# A nanobody against the flagellar protein FliL

The starting design was a nanobody set against a group of strands in the flagellar protein FliL. Residues are numbered sequentially along each chain, not by an antibody scheme. All structures, and all judgments of whether binding rose, fell or held steady, came from computation rather than measurement.

Target sequence: MLNITSLKTLLTAILLLSALQSGSALANSGGKEANAGTPTAVLEPFTVNLSSFDRYLQINITLQVASVEAADKIKLYMPVVRHSMIMLLSGKESAQIQNSEGKHALIDEIKERLNGVLGLKEHDGVTDVFFVNFVIQ

Starting nanobody: EVQLVESGGGLVQPGGSLRLSCAASGGTISTYTIGWFRQAPGKEREFVAAIKVAIGKTAYADSVKGRFTISADNSKNTAYLQMNSLKPEDTAVYYCAKIDAGVPDDWGQGTLVTVSS

A model of the two together, with the target as the first chain:
Amino acid sequence: MLNITSLKTLLTAILLLSALQSGSALANSGGKEANAGTPTAVLEPFTVNLSSFDRYLQINITLQVASVEAADKIKLYMPVVRHSMIMLLSGKESAQIQNSEGKHALIDEIKERLNGVLGLKEHDGVTDVFFVNFVIQ
Amino acid sequence: EVQLVESGGGLVQPGGSLRLSCAASGGTISTYTIGWFRQAPGKEREFVAAIKVAIGKTAYADSVKGRFTISADNSKNTAYLQMNSLKPEDTAVYYCAKIDAGVPDDWGQGTLVTVSS
Repeated sequence: MLNITSLKTLLTAILLLSALQSGSALANSGGKEANAGTPTAVLEPFTVNLSSFDRYLQINITLQVASVEAADKIKLYMPVVRHSMIMLLSGKESAQIQNSEGKHALIDEIKERLNGVLGLKEHDGVTDVFFVNFVIQ
Repeated sequence: EVQLVESGGGLVQPGGSLRLSCAASGGTISTYTIGWFRQAPGKEREFVAAIKVAIGKTAYADSVKGRFTISADNSKNTAYLQMNSLKPEDTAVYYCAKIDAGVPDDWGQGTLVTVSS
């Protein structure tokens, strides 16, 4: 049978190790486990007038990014990111973005524009674009 | 036009697992990008995962990375979403869709996943 004193000593040692690890993590980074290591960034929805008369585009976008650093840059530069997206999207005619070729071109333009804003290359920045919603009204 | 049918949803306890299926007809899955999306009650639809089937390249939303795995079986013309370590916040209707140039279309009907004790 384990001695009750020995068990208390072992539990005390485990608690001290846990406290040191937790303290070190909190003191050094401030990062939270919930958001660590994500390769994606979600943008707030866009509703923009297209260049066509009485046509609107509603889209929800998830960006795939190369690193947590790229995701953090997107958050830091969010006002410029959103402005660049609005300018790009509002310059489109609905016919330009309805077929597969036009959508591929739009994806390429989004990646190029946002990576330009971030000062990154595709392999270090925005690597892909997923639309959750894409509605032209 | 491809038709997609989701299945495998149900009620599961927190920490449990489910595998969703997305069976395709009217087209060959091996040439597609297939995505999974979900919509919880009162929330906007969100991206979950995608696979470019021809090359096996995958993407995952931050909230599911490390817990969910997307895959495809060309011989069954079916994509799968393996969901492990399920949480109450994973409760939603799950949809699969063919993604064309980042845009989902050809949606399935959805399958309900409820994670509750």

The nanobody's F47, A50 and A59 gathered around target F130, while its F37 and R45 rested on target V132. In CDR2, K52 formed a salt bridge with target D128. CDR3 ran alongside target F131 and reached a helix bearing the target's S100, K103 and H104.

Each trial mutated the incumbent, the best design up to that point.

## The surface around target F130 and F131

Trial 1, G102→R in CDR3, was predicted to bind far more weakly. The glycine had made a backbone-to-backbone hydrogen bond with target F131, and the mutant could not be placed reliably. Glycine lets a chain approach a strand closely, so arginine probably found no room.

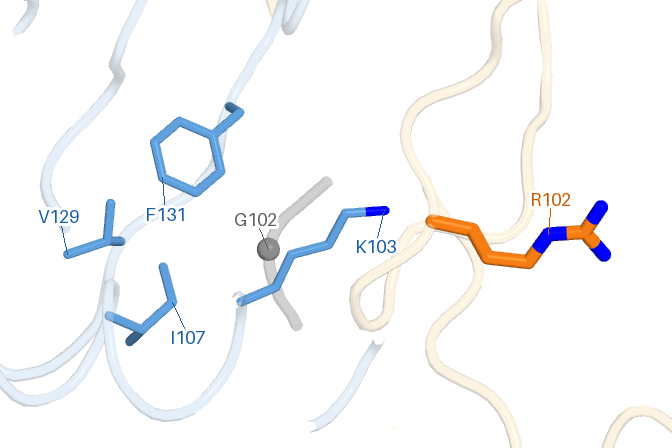
G102→R laid onto the earlier pose near target K103, I107, V129 and F131, with the old side chain gray, the new one orange and target residues blue. In every panel, a dashed line is a polar contact in that particular model; the discussion ignores those that don't recur across predictions.

In trial 2, the CDR2 mutations A50→G and A59→V together ranked far lower. Both alanines had lain against target F130, and the variant's position was uncertain. One mutation removed a methyl group and the other added branched bulk, but their effects could not be separated.

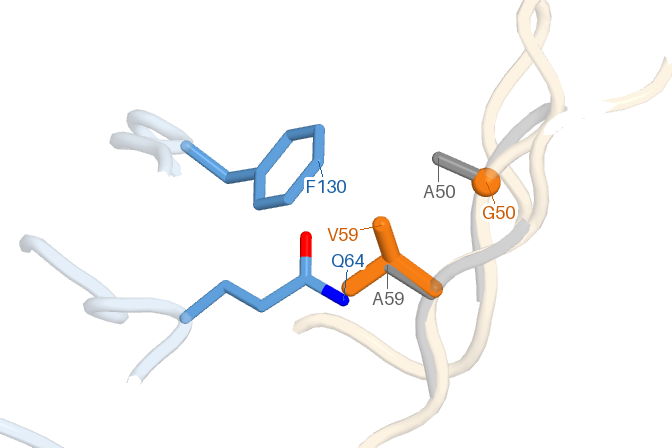
A50→G and A59→V laid onto the earlier pose beside target Q64 and F130.

P104→W in CDR3, trial 3, brought a large predicted loss. The proline had rested on target F131. Tryptophan can stack on aromatic rings, yet no dependable complex emerged, perhaps because the loop needed proline's compact shape and restricted backbone.

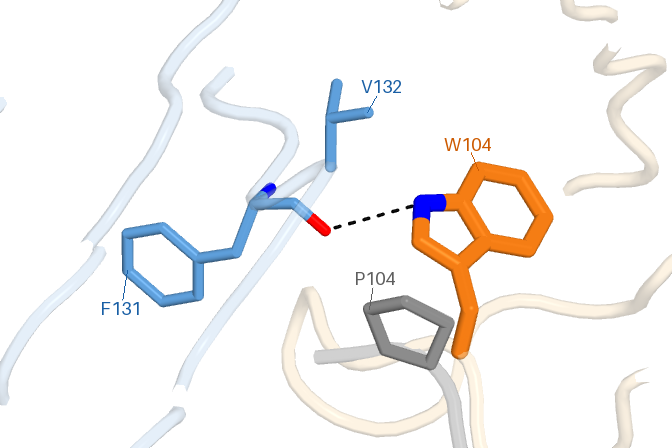
P104→W near target F131 and V132.

Trial 4, D100→T in CDR3, was expected to hurt badly. The aspartate had hydrogen-bonded to target S100, and the mutant had no well-defined placement. Threonine can also form hydrogen bonds, but it is uncharged and branches beside the backbone; the contacts did not reveal which difference mattered.

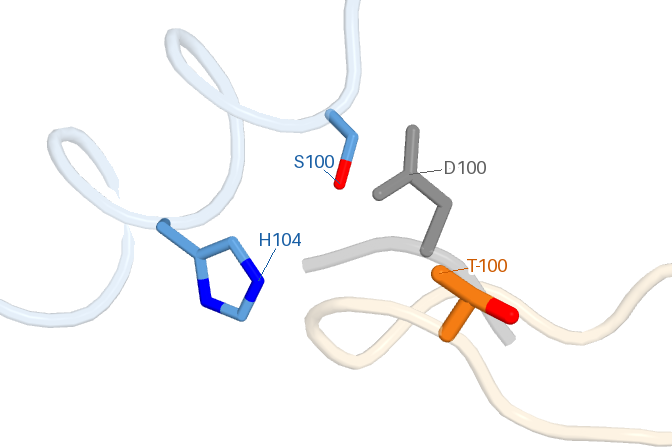
D100→T near target S100 and H104.

With P104→G in trial 5, the design ranked much lower. Glycine removed the ring that had met target F131, leaving the binding arrangement in doubt. Since both a larger and a smaller residue had fared poorly, excess bulk alone seemed an insufficient explanation.

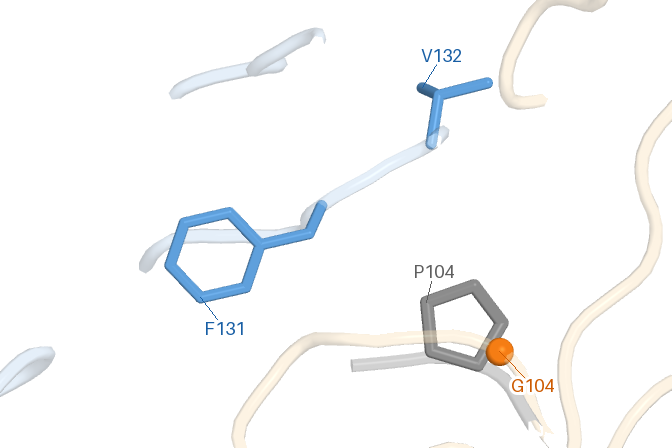
P104→G laid onto the earlier pose near target F131 and V132.

Trial 6, G102→A, gave a predicted loss, though a milder one than arginine had. Alanine could in principle have kept the backbone bond to target F131, but the complex was again unresolved. Even a methyl group apparently crowded the site or disfavored a conformation open to glycine.

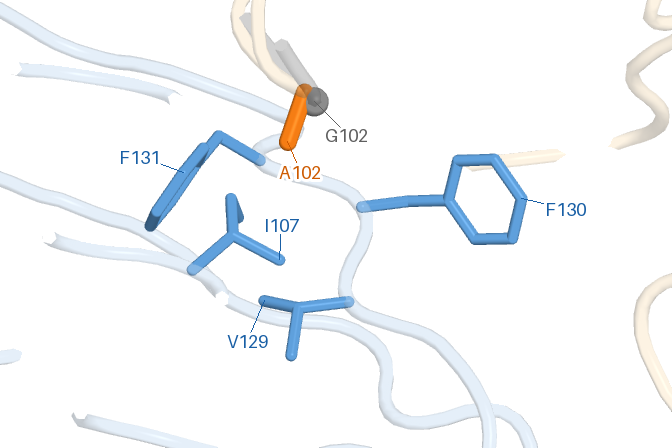
G102→A laid onto the earlier pose among target I107, V129, F130 and F131.

P104→K, in trial 7, was predicted to bind much more weakly. A flexible, charged chain replaced the nonpolar ring on target F131, and no trustworthy model resulted. All three substitutes lacked proline's backbone constraint, a plausible common cause.

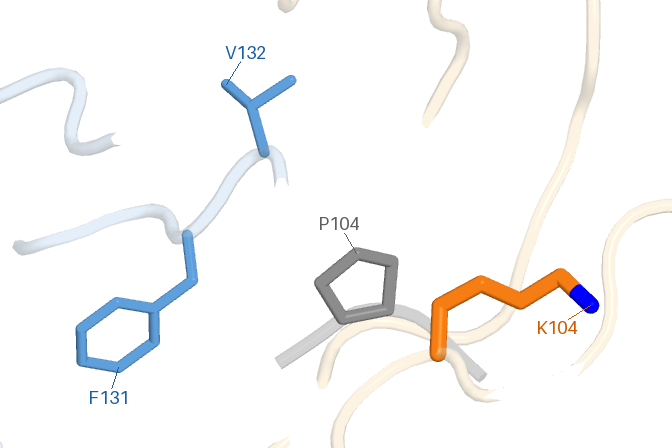
P104→K near target F131 and V132.

## CDR2 and the strand pairings

Trial 8 introduced A59→P, which was predicted to bind more tightly and became the incumbent. Alanine had touched target F130; proline kept that contact and also reached target Q64. The neighboring binder residues T58 and Y60 gained backbone-to-backbone hydrogen bonds with target T38, and the backbone of binder A101 bonded to target H104. The ring may have filled a little space while holding its neighbors in position to pair with the target.

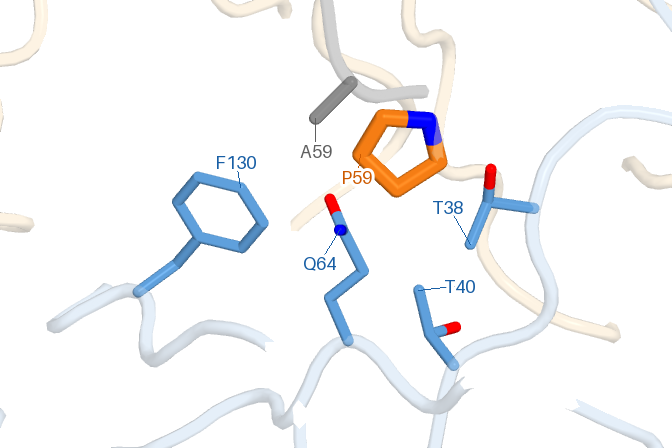
A59→P among target T38, T40, Q64 and F130.

Trial 9 combined P59→W with G102→R and ranked far lower. Proline's contacts with target Q64 and F130 and glycine's bond to target F131 gave way to an uncertain complex. Because the arginine had already caused a large predicted loss by itself, little could be concluded about the tryptophan.

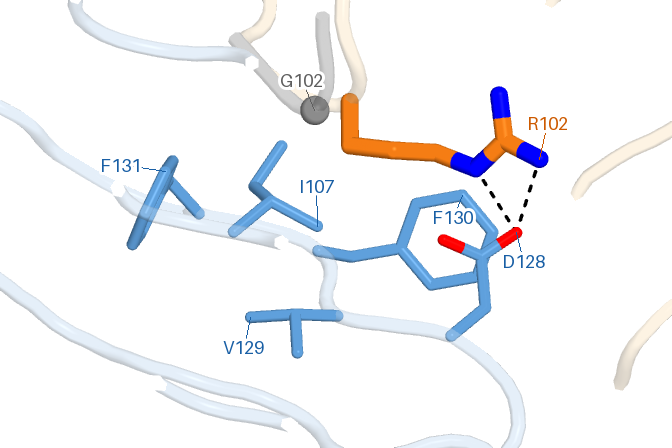
The G102→R mutation of this variant among target I107, D128, V129, F130 and F131.

T58→L in CDR2, trial 10, was expected to hurt. Leucine preserved threonine's backbone bond to target T38, and binder F47 gained contact with target T40. Farther away, binder A101 lost its contact with target K103 and its bond to target H104. The nanobody may have shifted slightly, at the expense of CDR3.

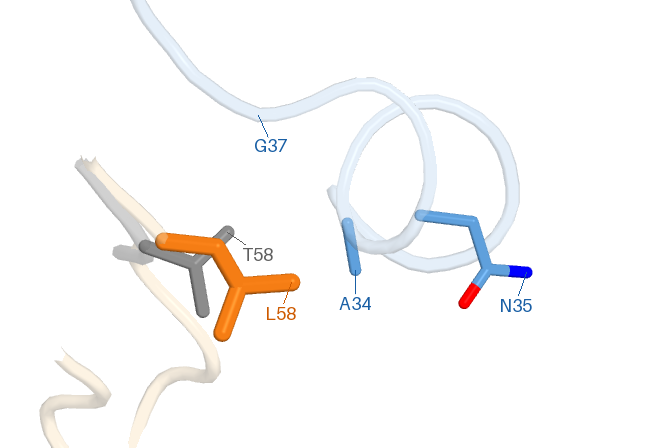
T58→L near target A34, N35 and G37.

A large predicted loss followed G102→L in trial 11. Where glycine had bonded to the backbone of target F131, the leucine variant found no convincing fit. Nonpolar bulk thus did no better than charged bulk, suggesting a limit on space or backbone shape.

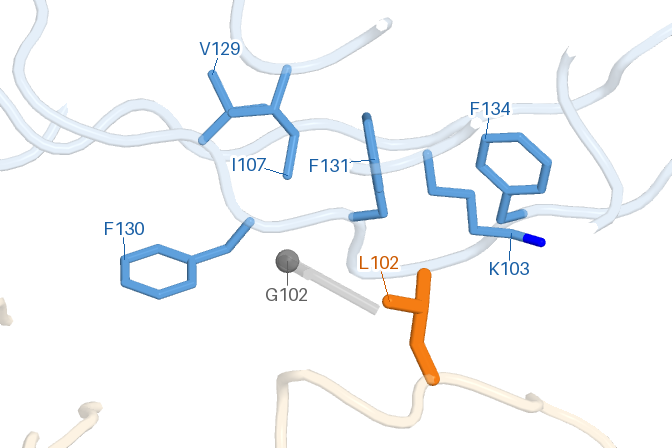
G102→L laid onto the earlier pose among target K103, I107, F131 and F134.

Trial 12, K57→S in CDR2, ranked higher and was carried forward. The lysine had only grazed target T38, whereas serine hydrogen-bonded to target Q64. Binder K52 also bonded to Q64 and settled against target D128, while binder A101 gained contact with target S100 but lost its bond to target H104. A short hydroxyl side chain seemed to suit the glutamine's amide, and removing a positive charge may have eased K52's approach.

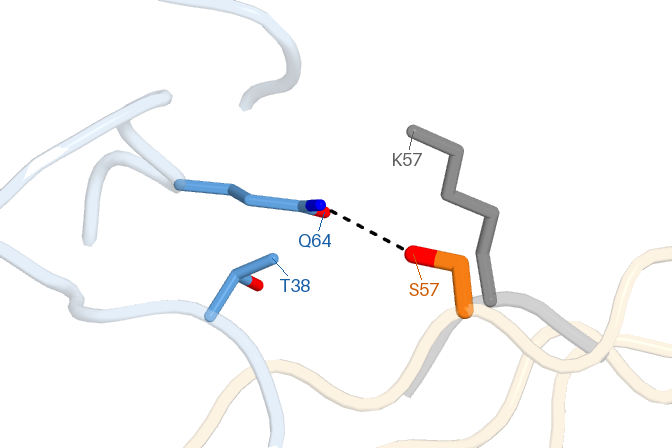
K57→S near target T38 and Q64.

## CDR3, the helix and the polar patch at target Q64

I99→F in CDR3, trial 13, left predicted binding about unchanged, and the incumbent kept isoleucine. Both side chains lay against target F130. The aromatic ring reached no new partner, so nonpolar contact of either shape appeared sufficient.

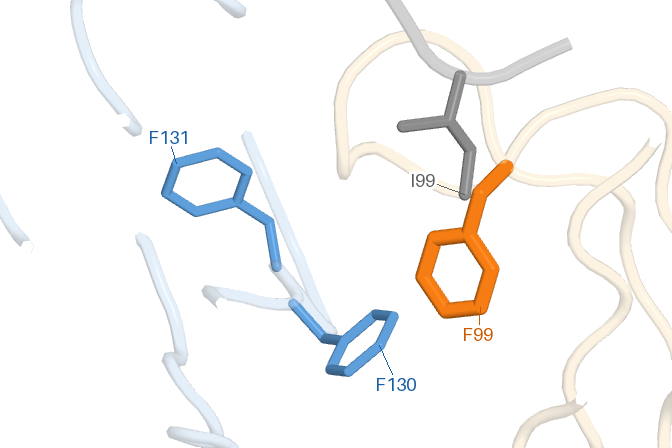
I99→F near target F130 and F131.

In trial 14, the CDR3 mutations A101→V and G102→M were predicted to bind far more weakly as a pair. Alanine had touched target S100, K103 and H104, but valine retained only S100. Methionine lay against target F131 and V132 without glycine's backbone bond. Binder V103 also lost target K103 and F131, and binder S57 lost its bond to target Q64. The added bulk probably displaced the loop, although neither mutation was tested alone.

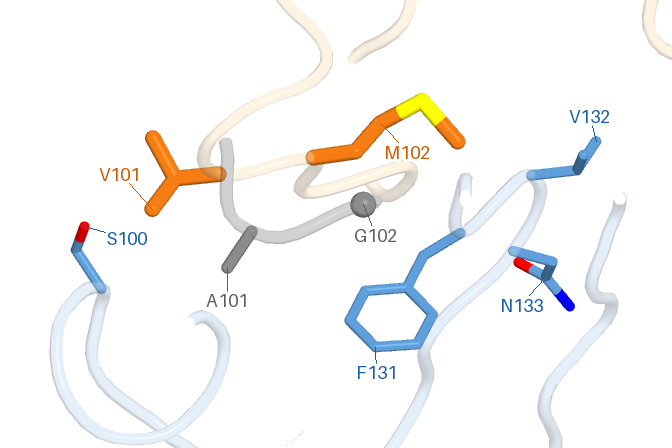
A101→V and G102→M near target S100, F131, V132 and N133, with the old binder laid onto the new pose.

S57→R produced a predicted loss in trial 15. Arginine touched target Q64 but lacked serine's hydrogen bond. Binder K52 lost its own bond to Q64 and its close packing with target D128, and binder A50 left target F130. Like the original lysine, a long cation here seemed to interfere with K52.

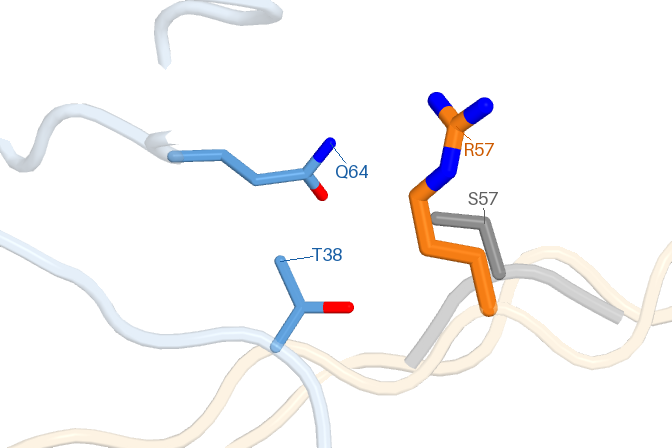
S57→R near target T38 and Q64.

Trial 16 paired V103→E with D105→N in CDR3; the combination was expected to help and became the incumbent. Valine had touched target K103, F131 and F134. Glutamate gave up the aromatic contacts but stayed against K103 and formed a salt bridge with it. Neither aspartate nor asparagine at binder position 105 engaged the target consistently.

The predicted gain came despite losing binder D100's bond to target S100, A50's contact with target F130 and K52's packing with target D128. The new charge pair was a plausible cause, but the mutations were not separated.

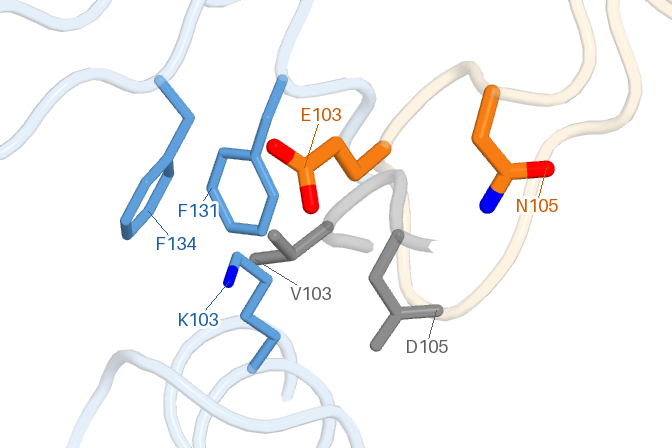
V103→E and D105→N, with target K103, F131 and F134.

With K52→T in CDR2, trial 17 ranked far lower. Lysine had supplied both a hydrogen bond to target Q64 and a salt bridge to target D128. The short, neutral threonine made no lasting contact, and binder K65 also lost touch with target T38. The site evidently called for lysine's reach, its charge or both.

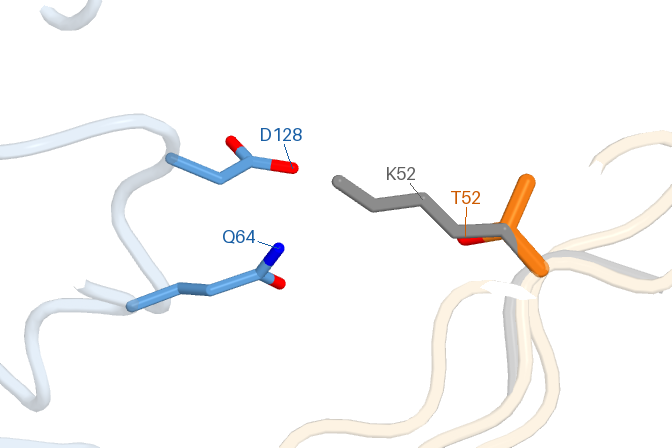
K52→T near target Q64 and D128.

## The complex as a whole

The best design was that of trial 16, carrying K57→S, A59→P, V103→E and D105→N. It ranked far higher than the starting nanobody, and its interface was modelled with confidence.

Final nanobody: EVQLVESGGGLVQPGGSLRLSCAASGGTISTYTIGWFRQAPGKEREFVAAIKVAIGSTPYADSVKGRFTISADNSKNTAYLQMNSLKPEDTAVYYCAKIDAGEPNDWGQGTLVTVSS

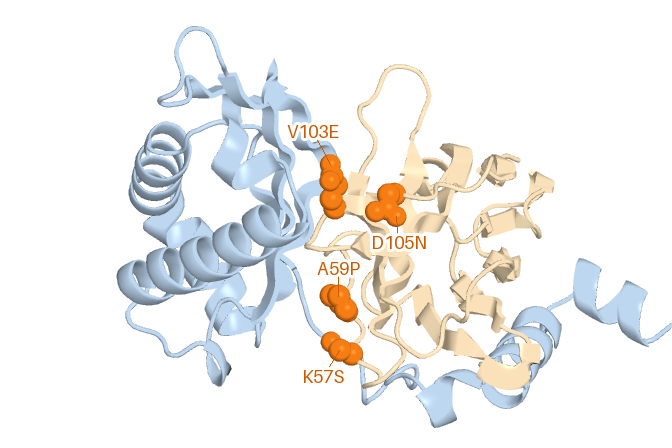
The final complex, with the target pale blue, the binder pale orange and side chains that differ from the start shown as orange spheres.

## What FliL asks of a binder

The predictions favored a nonpolar center bordered by backbone pairing and complementary charges. Binder F47, P59 and I99 covered target F130, with phenylalanine equally acceptable at 99, while binder F37 covered target V132. The backbone at binder positions 58 and 60 paired with target T38, and that of binder G102 with target F131.

Around this center, the preferred binder residues were lysine at 52 for target D128 and Q64, a small polar serine at 57 for Q64, and glutamate at 103 for target K103, the last tested only alongside N105. Binder A101 fitted against the helix.

The predictions argued against any side chain at binder position 102, replacing P104, long cations at 57, leucine at 58 and threonine at 52 or 100. Binder D100 and P104 appeared worth keeping even though neither was a steady contact in the final model, possibly because they shaped CDR3.